Shaping a minibinder against an LSM protein from Hexamita inflata

The binder covers a surface made mostly of beta strands, where aliphatic and aromatic side chains lie among polar and charged ones. This surface belongs to an LSM domain-containing protein from Hexamita inflata, and the sequence shown may be only one domain of it.

Target sequence: MDINSATDLLKIALQEKVKVYITDGSEIIGWLIAYDEQQNLVLKNATTKYLGIEKHFQTLFIRANNLKFLSKLDLSKEM

Starting binder, 76 residues: SLPPNVIYAAALFQGEPAREAYREAKRDPRARRRLIRKARRKLREYYGDEVDELSDEEVLEEARESVRAWEIIERQ

All structures and outcomes here are computed, and none is measured. Mutations are always in the binder, and each trial modifies the running best and is compared with it.

Trial 1. Problem: Binder I73, in helix 4, rests against target I33, A34 and V42. Is predicted binding lower or higher after I73→Y? Solution: Much lower. No reliable pose emerges, perhaps because the ring is a poor fit for this aliphatic patch. The starting design remains the running best.

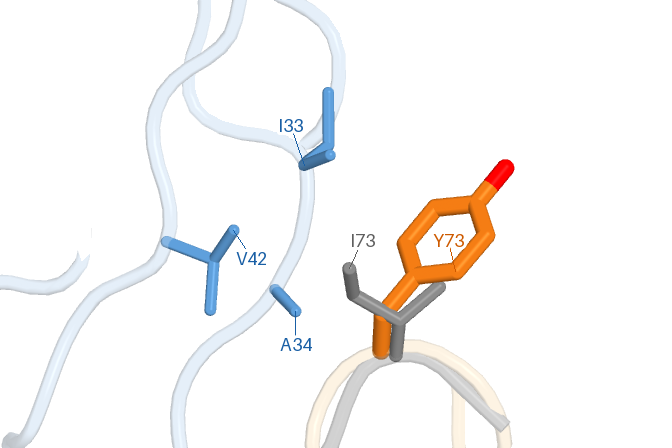
I73→Y beside target I33, A34 and V42, with the old side chain gray, the new one orange and target residues blue. These views use one predicted model apiece and draw its polar contacts as dashes; the text goes by what most predictions agree on, which may be fewer bonds.

Trial 2. Problem: Binder E65 and A69, in helix 4, both touch target F61. Do E65→D and A69→R strengthen or weaken the modelled complex? Solution: They weaken it greatly and are dropped. The binder has no convincing placement. A long, charged arginine may crowd F61, but the pair does not separate the two effects.

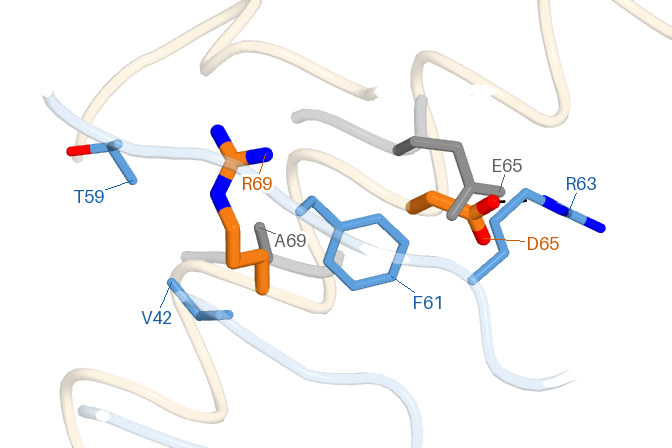
A69→R and E65→D near target V42, T59, F61 and R63.

Trial 3. Problem: Binder I7, in a loop, leans on target L60, while E62 in helix 4 has no steady contact. What verdict would you give I7→G with E62→Y? Solution: Favourable; predicted binding goes up, and this becomes the running best. G7 and V6 hydrogen-bond to target R63, G7 backbone to backbone, and Y8 gains target I28 and T48. Binder P3 leaves target Y50, and A10 leaves L60 and F61. Y62 makes no lasting contact. Glycine's flexibility may let this segment settle differently, though neither mutation is tested alone.

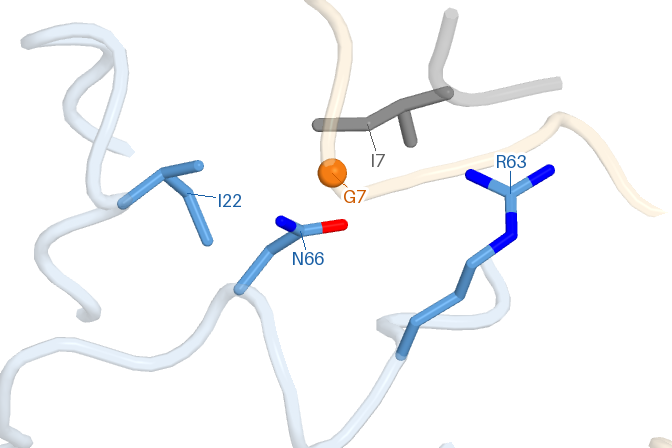
I7→G near target I22, R63 and N66, with the old binder laid onto the new pose.

Trial 4. Problem: Binder Y62 has no regular partner on the target. With Y62→L, is the binder predicted to become less sticky? Solution: Yes, less sticky, so tyrosine stays. Leucine also makes no steady contact, yet binder V6 and G7 lose their hydrogen bonds to target R63. Position 62 may support that loop indirectly.

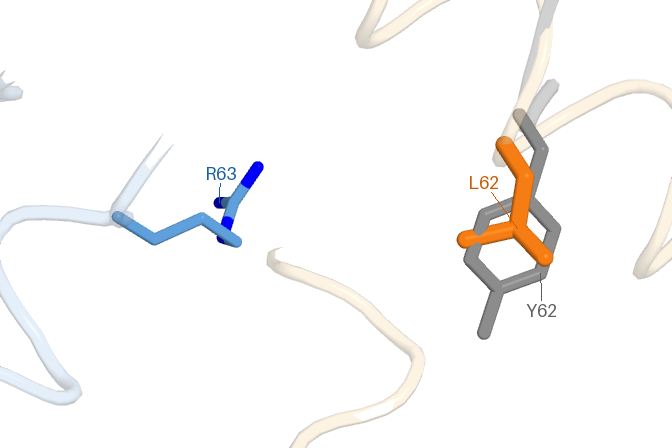
Y62→L with target R63.

Trial 5. Problem: Binder A11, in a loop, touches target T59 and shares a backbone hydrogen bond with it, while I73 meets I33 and V42. Would A11→G with I73→V strengthen the modelled grip? Solution: No, it weakens, and both are dropped. The pose shifts: G11 lets go of T59, and V73 touches A34 and V42. The V6 and G7 bonds to target R63 disappear, as does Y8's contact with I28. Glycine here may loosen the backbone pairing.

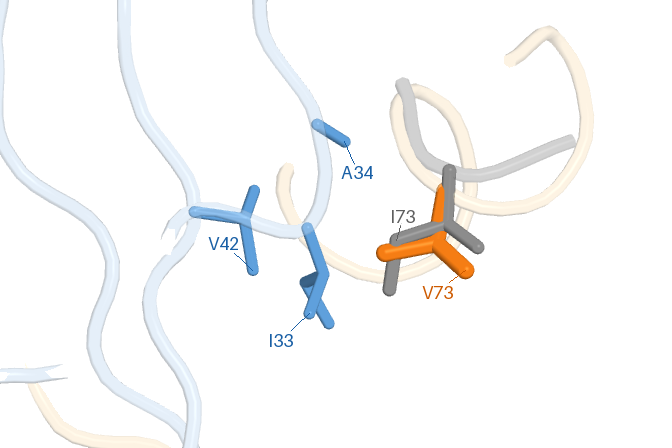
I73→V beside target I33, A34 and V42.

Trial 6. Problem: Binder Y46, in helix 2, touches target F57 and makes a backbone hydrogen bond with K55. Binder E65 touches F61 and forms a salt bridge with R63. Could Y46→I with E65→L give a tighter predicted hold? Solution: No, a looser hold, and neither is kept. Both aromatic partners stay in contact, but the K55 bond, the salt bridge and V6's bond to R63 vanish. Greasy replacements apparently do not repay these polar losses.

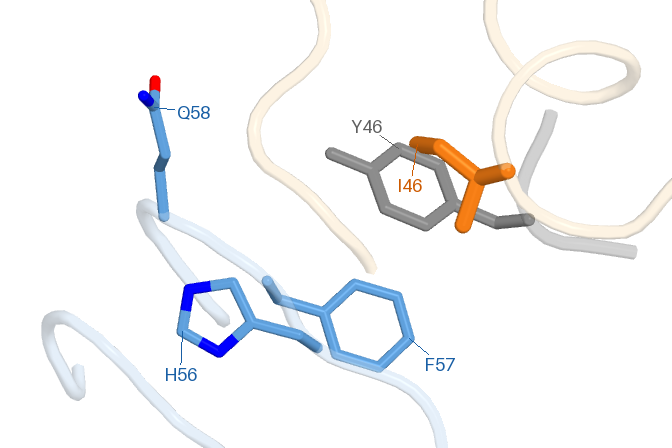
Y46→I near target H56, F57 and Q58.

Trial 7. Problem: Q76, the binder's last residue, touches target L14 and A34 and hydrogen-bonds to the backbone of Y35. Is predicted binding lower or higher after Q76→R? Solution: Lower, so glutamine stays. Arginine keeps only A34, which suggests that the shorter, neutral amide is better placed to reach the Y35 backbone.

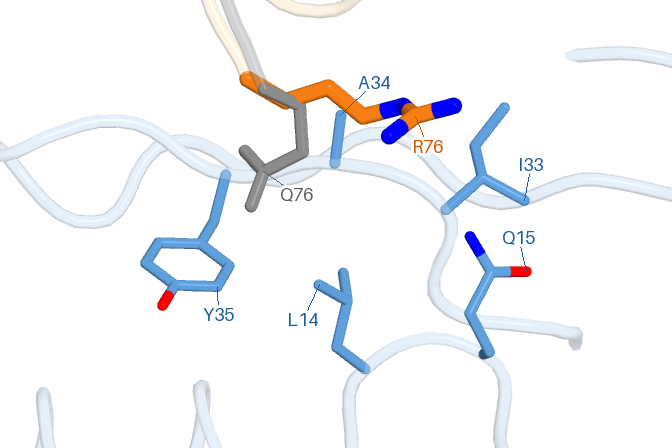
Q76→R near target L14, I33, A34 and Y35.

Trial 8. Problem: Binder N5, in a loop, grazes target D24 and Y50. I72, in helix 4, nestles among A34, Y35, D36, V42 and F61. Do N5→G and I72→K strengthen or weaken the modelled complex? Solution: They weaken it sharply and are discarded. No dependable pose is found. Burying lysine's charge in a largely nonpolar site is a plausible cause, though N5→G may contribute.

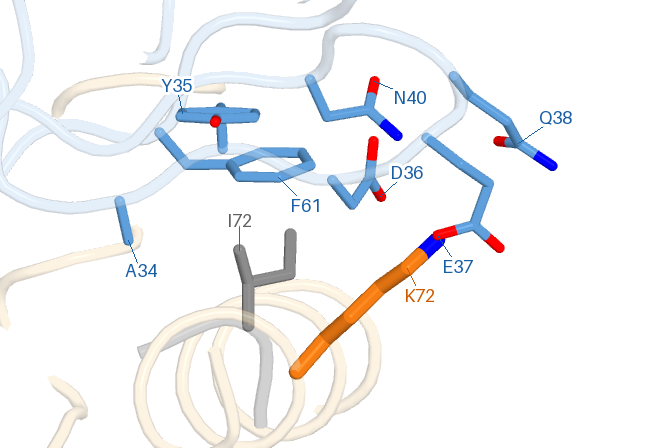
I72→K near target A34, Y35, D36 and F61, with the variant laid onto the earlier design's pose.

Trial 9. Problem: Binder A10, in the short strand, touches target F57. What verdict would you give A10→P? Solution: Favourable; predicted binding rises, giving a new running best. Proline touches the same F57, so the contacts do not explain the gain. Its ring may hold the backbone in a shape suited to binding.

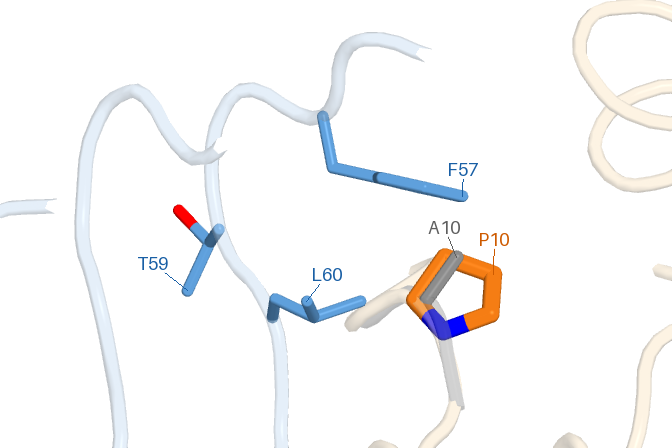
A10→P beside target F57, T59 and L60.

Trial 10. Problem: Binder Y47, in helix 2, lies against target K55 and F57, and I73 against I33 and V42. With Y47→F and I73→Y, does predicted stickiness fall? Solution: Yes, and both are dropped. F47 keeps its partners, Y73 trades V42 for A34, and Y8 gains target I22. Together with trial 1, this suggests that tyrosine suits position 73 poorly, although the lost Y47 hydroxyl could also matter.

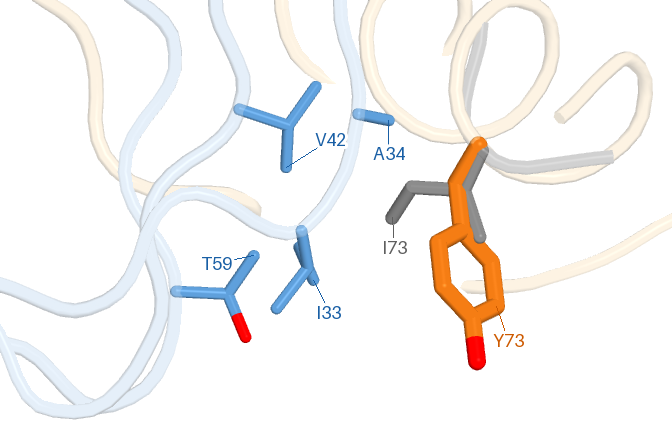
I73→Y near target I33, A34, V42 and T59.

Trial 11. Problem: Binder V6, in a loop, brushes target D24, R63 and N66, while E65 touches F61 and pairs with R63. Would V6→Q with E65→D strengthen the modelled grip? Solution: Yes, and both join the running best. Q6 lightly touches target I22, D24, S26 and Y50, D65 keeps F61 and the salt bridge, and Y8 loses F57. These contacts offer no clear explanation. Aspartate is evidently tolerated here, which points toward A69→R as the trouble in trial 2.

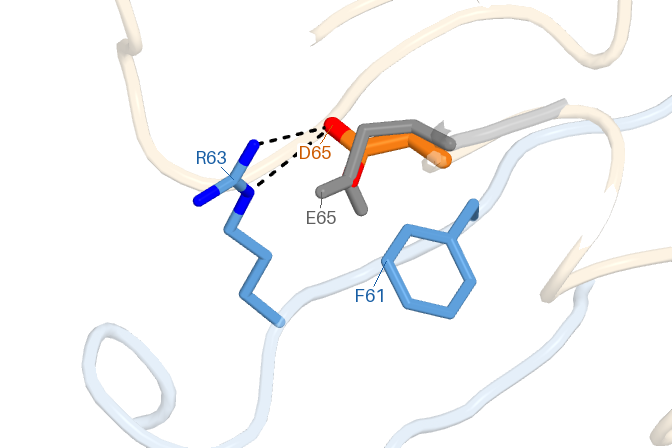
E65→D beside target F61 and R63.

Trial 12. Problem: Binder I72 sits among target A34, Y35, D36, V42 and F61. Could I72→R give a tighter predicted hold? Solution: No, a far looser one, so isoleucine stays. The complex has no trustworthy pose. Despite the nearby acidic D36, the site seems to need compact nonpolar packing, consistent with the lysine in trial 8.

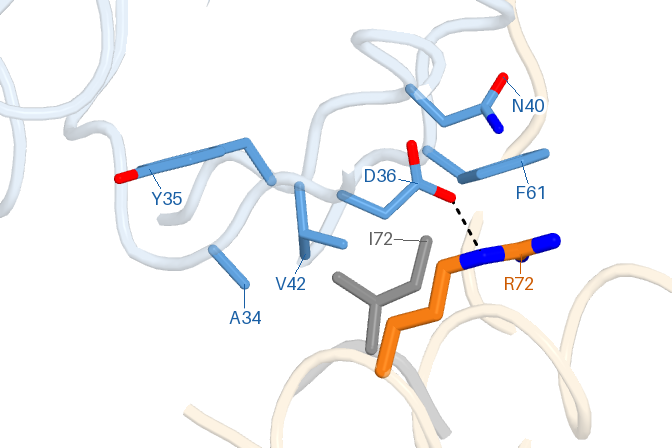
I72→R among target A34, Y35, D36, V42 and F61.

Trial 13. Problem: Binder Y8, in the strand, covers target I22, I28, T48, L60 and I62, and A69 touches F61. Is predicted binding lower or higher after Y8→F with A69→F? Solution: Much lower, and neither is kept. F8 loses only I22, while F69 reaches N40, V42 and F61. Binder R68 leaves target F61, and Y47 leaves K55. A bulky ring at 69 may wedge the helix away, though the missing Y8 hydroxyl could share the blame.

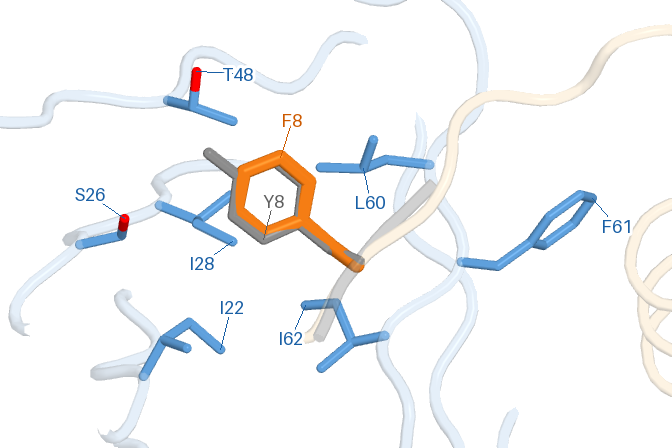
Y8→F near target I22, I28, T48, L60 and I62.

Trial 14. Problem: In helix 4, binder E61 grazes target R63, while D65 forms a salt bridge with it and touches target F61. Do E61→G and D65→H strengthen or weaken the modelled complex? Solution: They weaken it and are dropped. G61 has no steady contact, and H65 keeps F61 without the bridge. Removing acids near the arginine probably costs attraction, and glycine may also destabilize the helix.

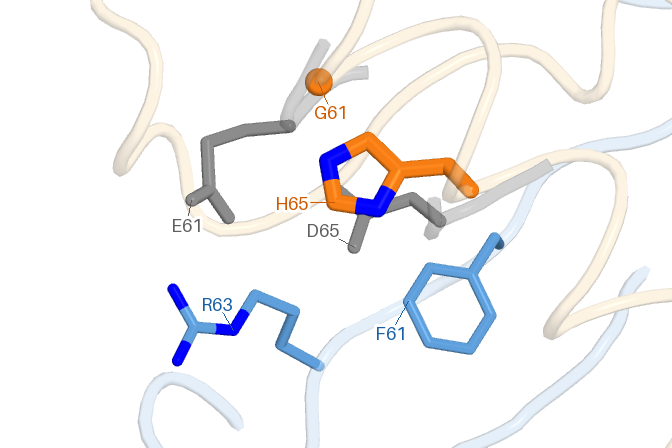
D65→H and E61→G near target F61 and R63.

Trial 15. Problem: Binder D65 meets target F61 and R63, and I72 meets A34, Y35, D36, V42 and F61. What verdict would you give D65→Q with I72→Y? Solution: Strongly unfavourable; predicted binding drops, and both are discarded. Q65 loses the salt bridge. Y72 hydrogen-bonds to D36 and N40 but leaves A34 and Y35. Binder R68 loses F61, and Q76 loses L14. The new bonds apparently cannot offset the lost packing and charge pairing.

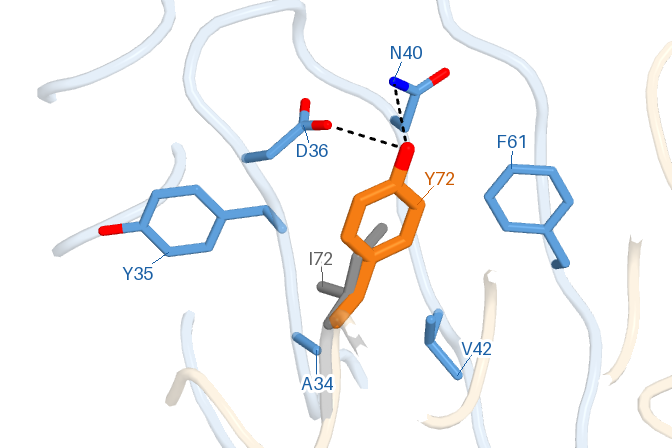
I72→Y among target A34, Y35, D36, N40, V42 and F61.

Trial 16. Problem: Binder Q6 skims target I22, D24, S26 and Y50, while Y8 covers I22, I28, T48, L60 and I62. With Q6→N and Y8→E, is the binder predicted to become less sticky? Solution: Yes, so neither is kept. N6 makes a backbone hydrogen bond with target N66, and E8 bonds to S26. However, E8 retains only I28 from the old patch and approaches the like-charged D24, and binder Y46 loses its K55 bond. Lost nonpolar cover and repulsion are likely causes.

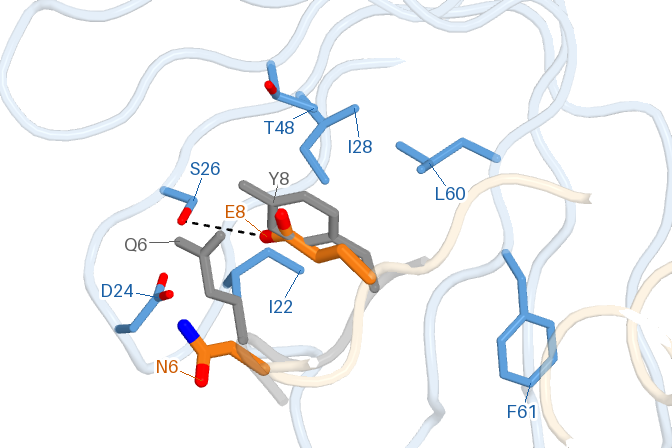
Y8→E and Q6→N near target I22, D24, S26, I28, T48 and L60.

Trial 17. Problem: Binder I72 contacts target A34, Y35, D36, V42 and F61. Would I72→L strengthen the modelled grip? Solution: No, it stays roughly where it was, and isoleucine is retained. Leucine keeps Y35, D36 and V42, and exchanges A34 and F61 for N40. Similar size and greasiness seem to matter more than exact branching.

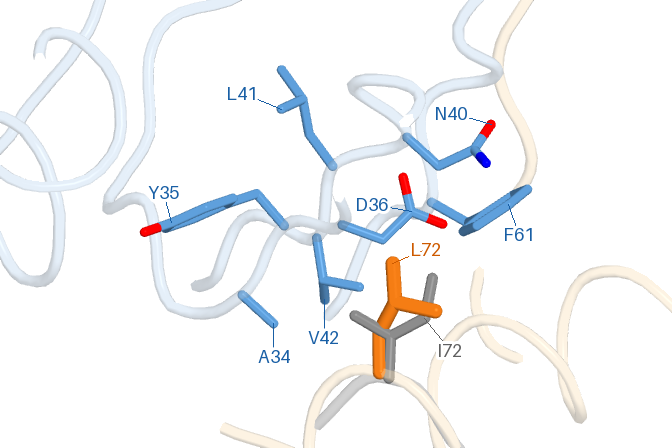
I72→L among target A34, Y35, D36, N40, V42 and F61.

Trial 18. Problem: Binder I73 touches target I33 and V42. Could I73→V alone give a tighter predicted hold? Solution: No, the hold stays similar, and the running best is unchanged. Valine reaches the same partners. This suggests that A11→G drove the loss in trial 5, although the surrounding sequence differs.

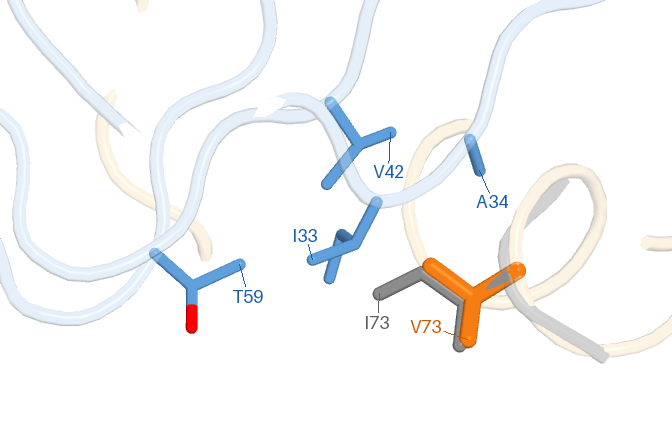
I73→V near target I33, A34, V42 and T59.

Trial 19. Problem: Binder A69 touches target F61. Q76 touches L14, A34 and Y35 and bonds to the Y35 backbone. Is predicted binding lower or higher after A69→G with Q76→M? Solution: Lower, and both are dropped. G69 only grazes V42 and F61, while methionine keeps the packing without the hydrogen bond. Either loss could account for the result.

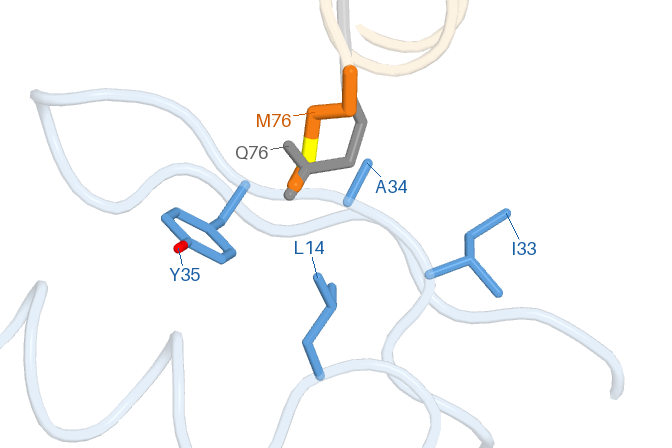
Q76→M beside target L14, I33, A34 and Y35.

The best design overall comes from trial 11 and carries V6→Q, I7→G, A10→P, E62→Y and E65→D. It is predicted to bind far better than the start, with a confidently modelled interface.

Final binder: SLPPNQGYAPALFQGEPAREAYREAKRDPRARRRLIRKARRKLREYYGDEVDELSDEEVLEYARDSVRAWEIIERQ

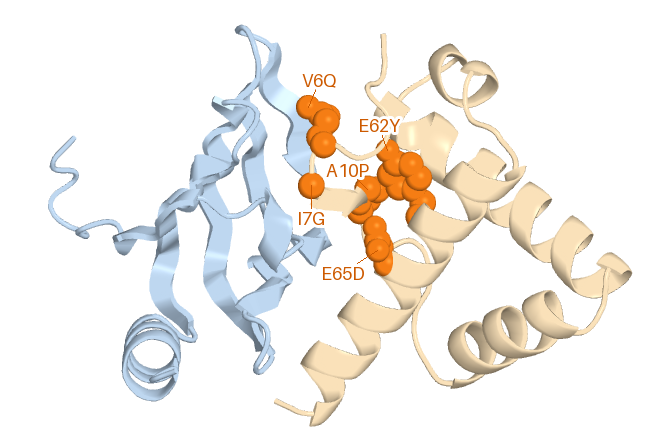
The whole final complex, with the target pale blue, the binder pale orange and side chains that differ from the start as orange spheres.

The predictions favour a binder that pairs with the target's backbone, through G7 to R63, A9 to F61 and A11 to T59. Along that stretch they favour proline at 10 and tyrosine at 8, covering the target's patch around I28, L60 and I62. Binder Y46 and Y47 lie against target F57.

On helix 4, they favour an acid at 65 facing target R63, a small alanine at 69 against F61, isoleucine or leucine at 72, and isoleucine or valine at 73. Tyrosine at 62 appears to help indirectly, and glutamine at 76 supplies a bond to the target's Y35 backbone.

The predictions argue against arginine at 72 or 76 and tyrosine at 73. With less certainty, because these mutations come in pairs, they also discourage lysine or tyrosine at 72, bulk or glycine at 69, an acid at 8, glycine at 11 and loss of the negative charge at 65.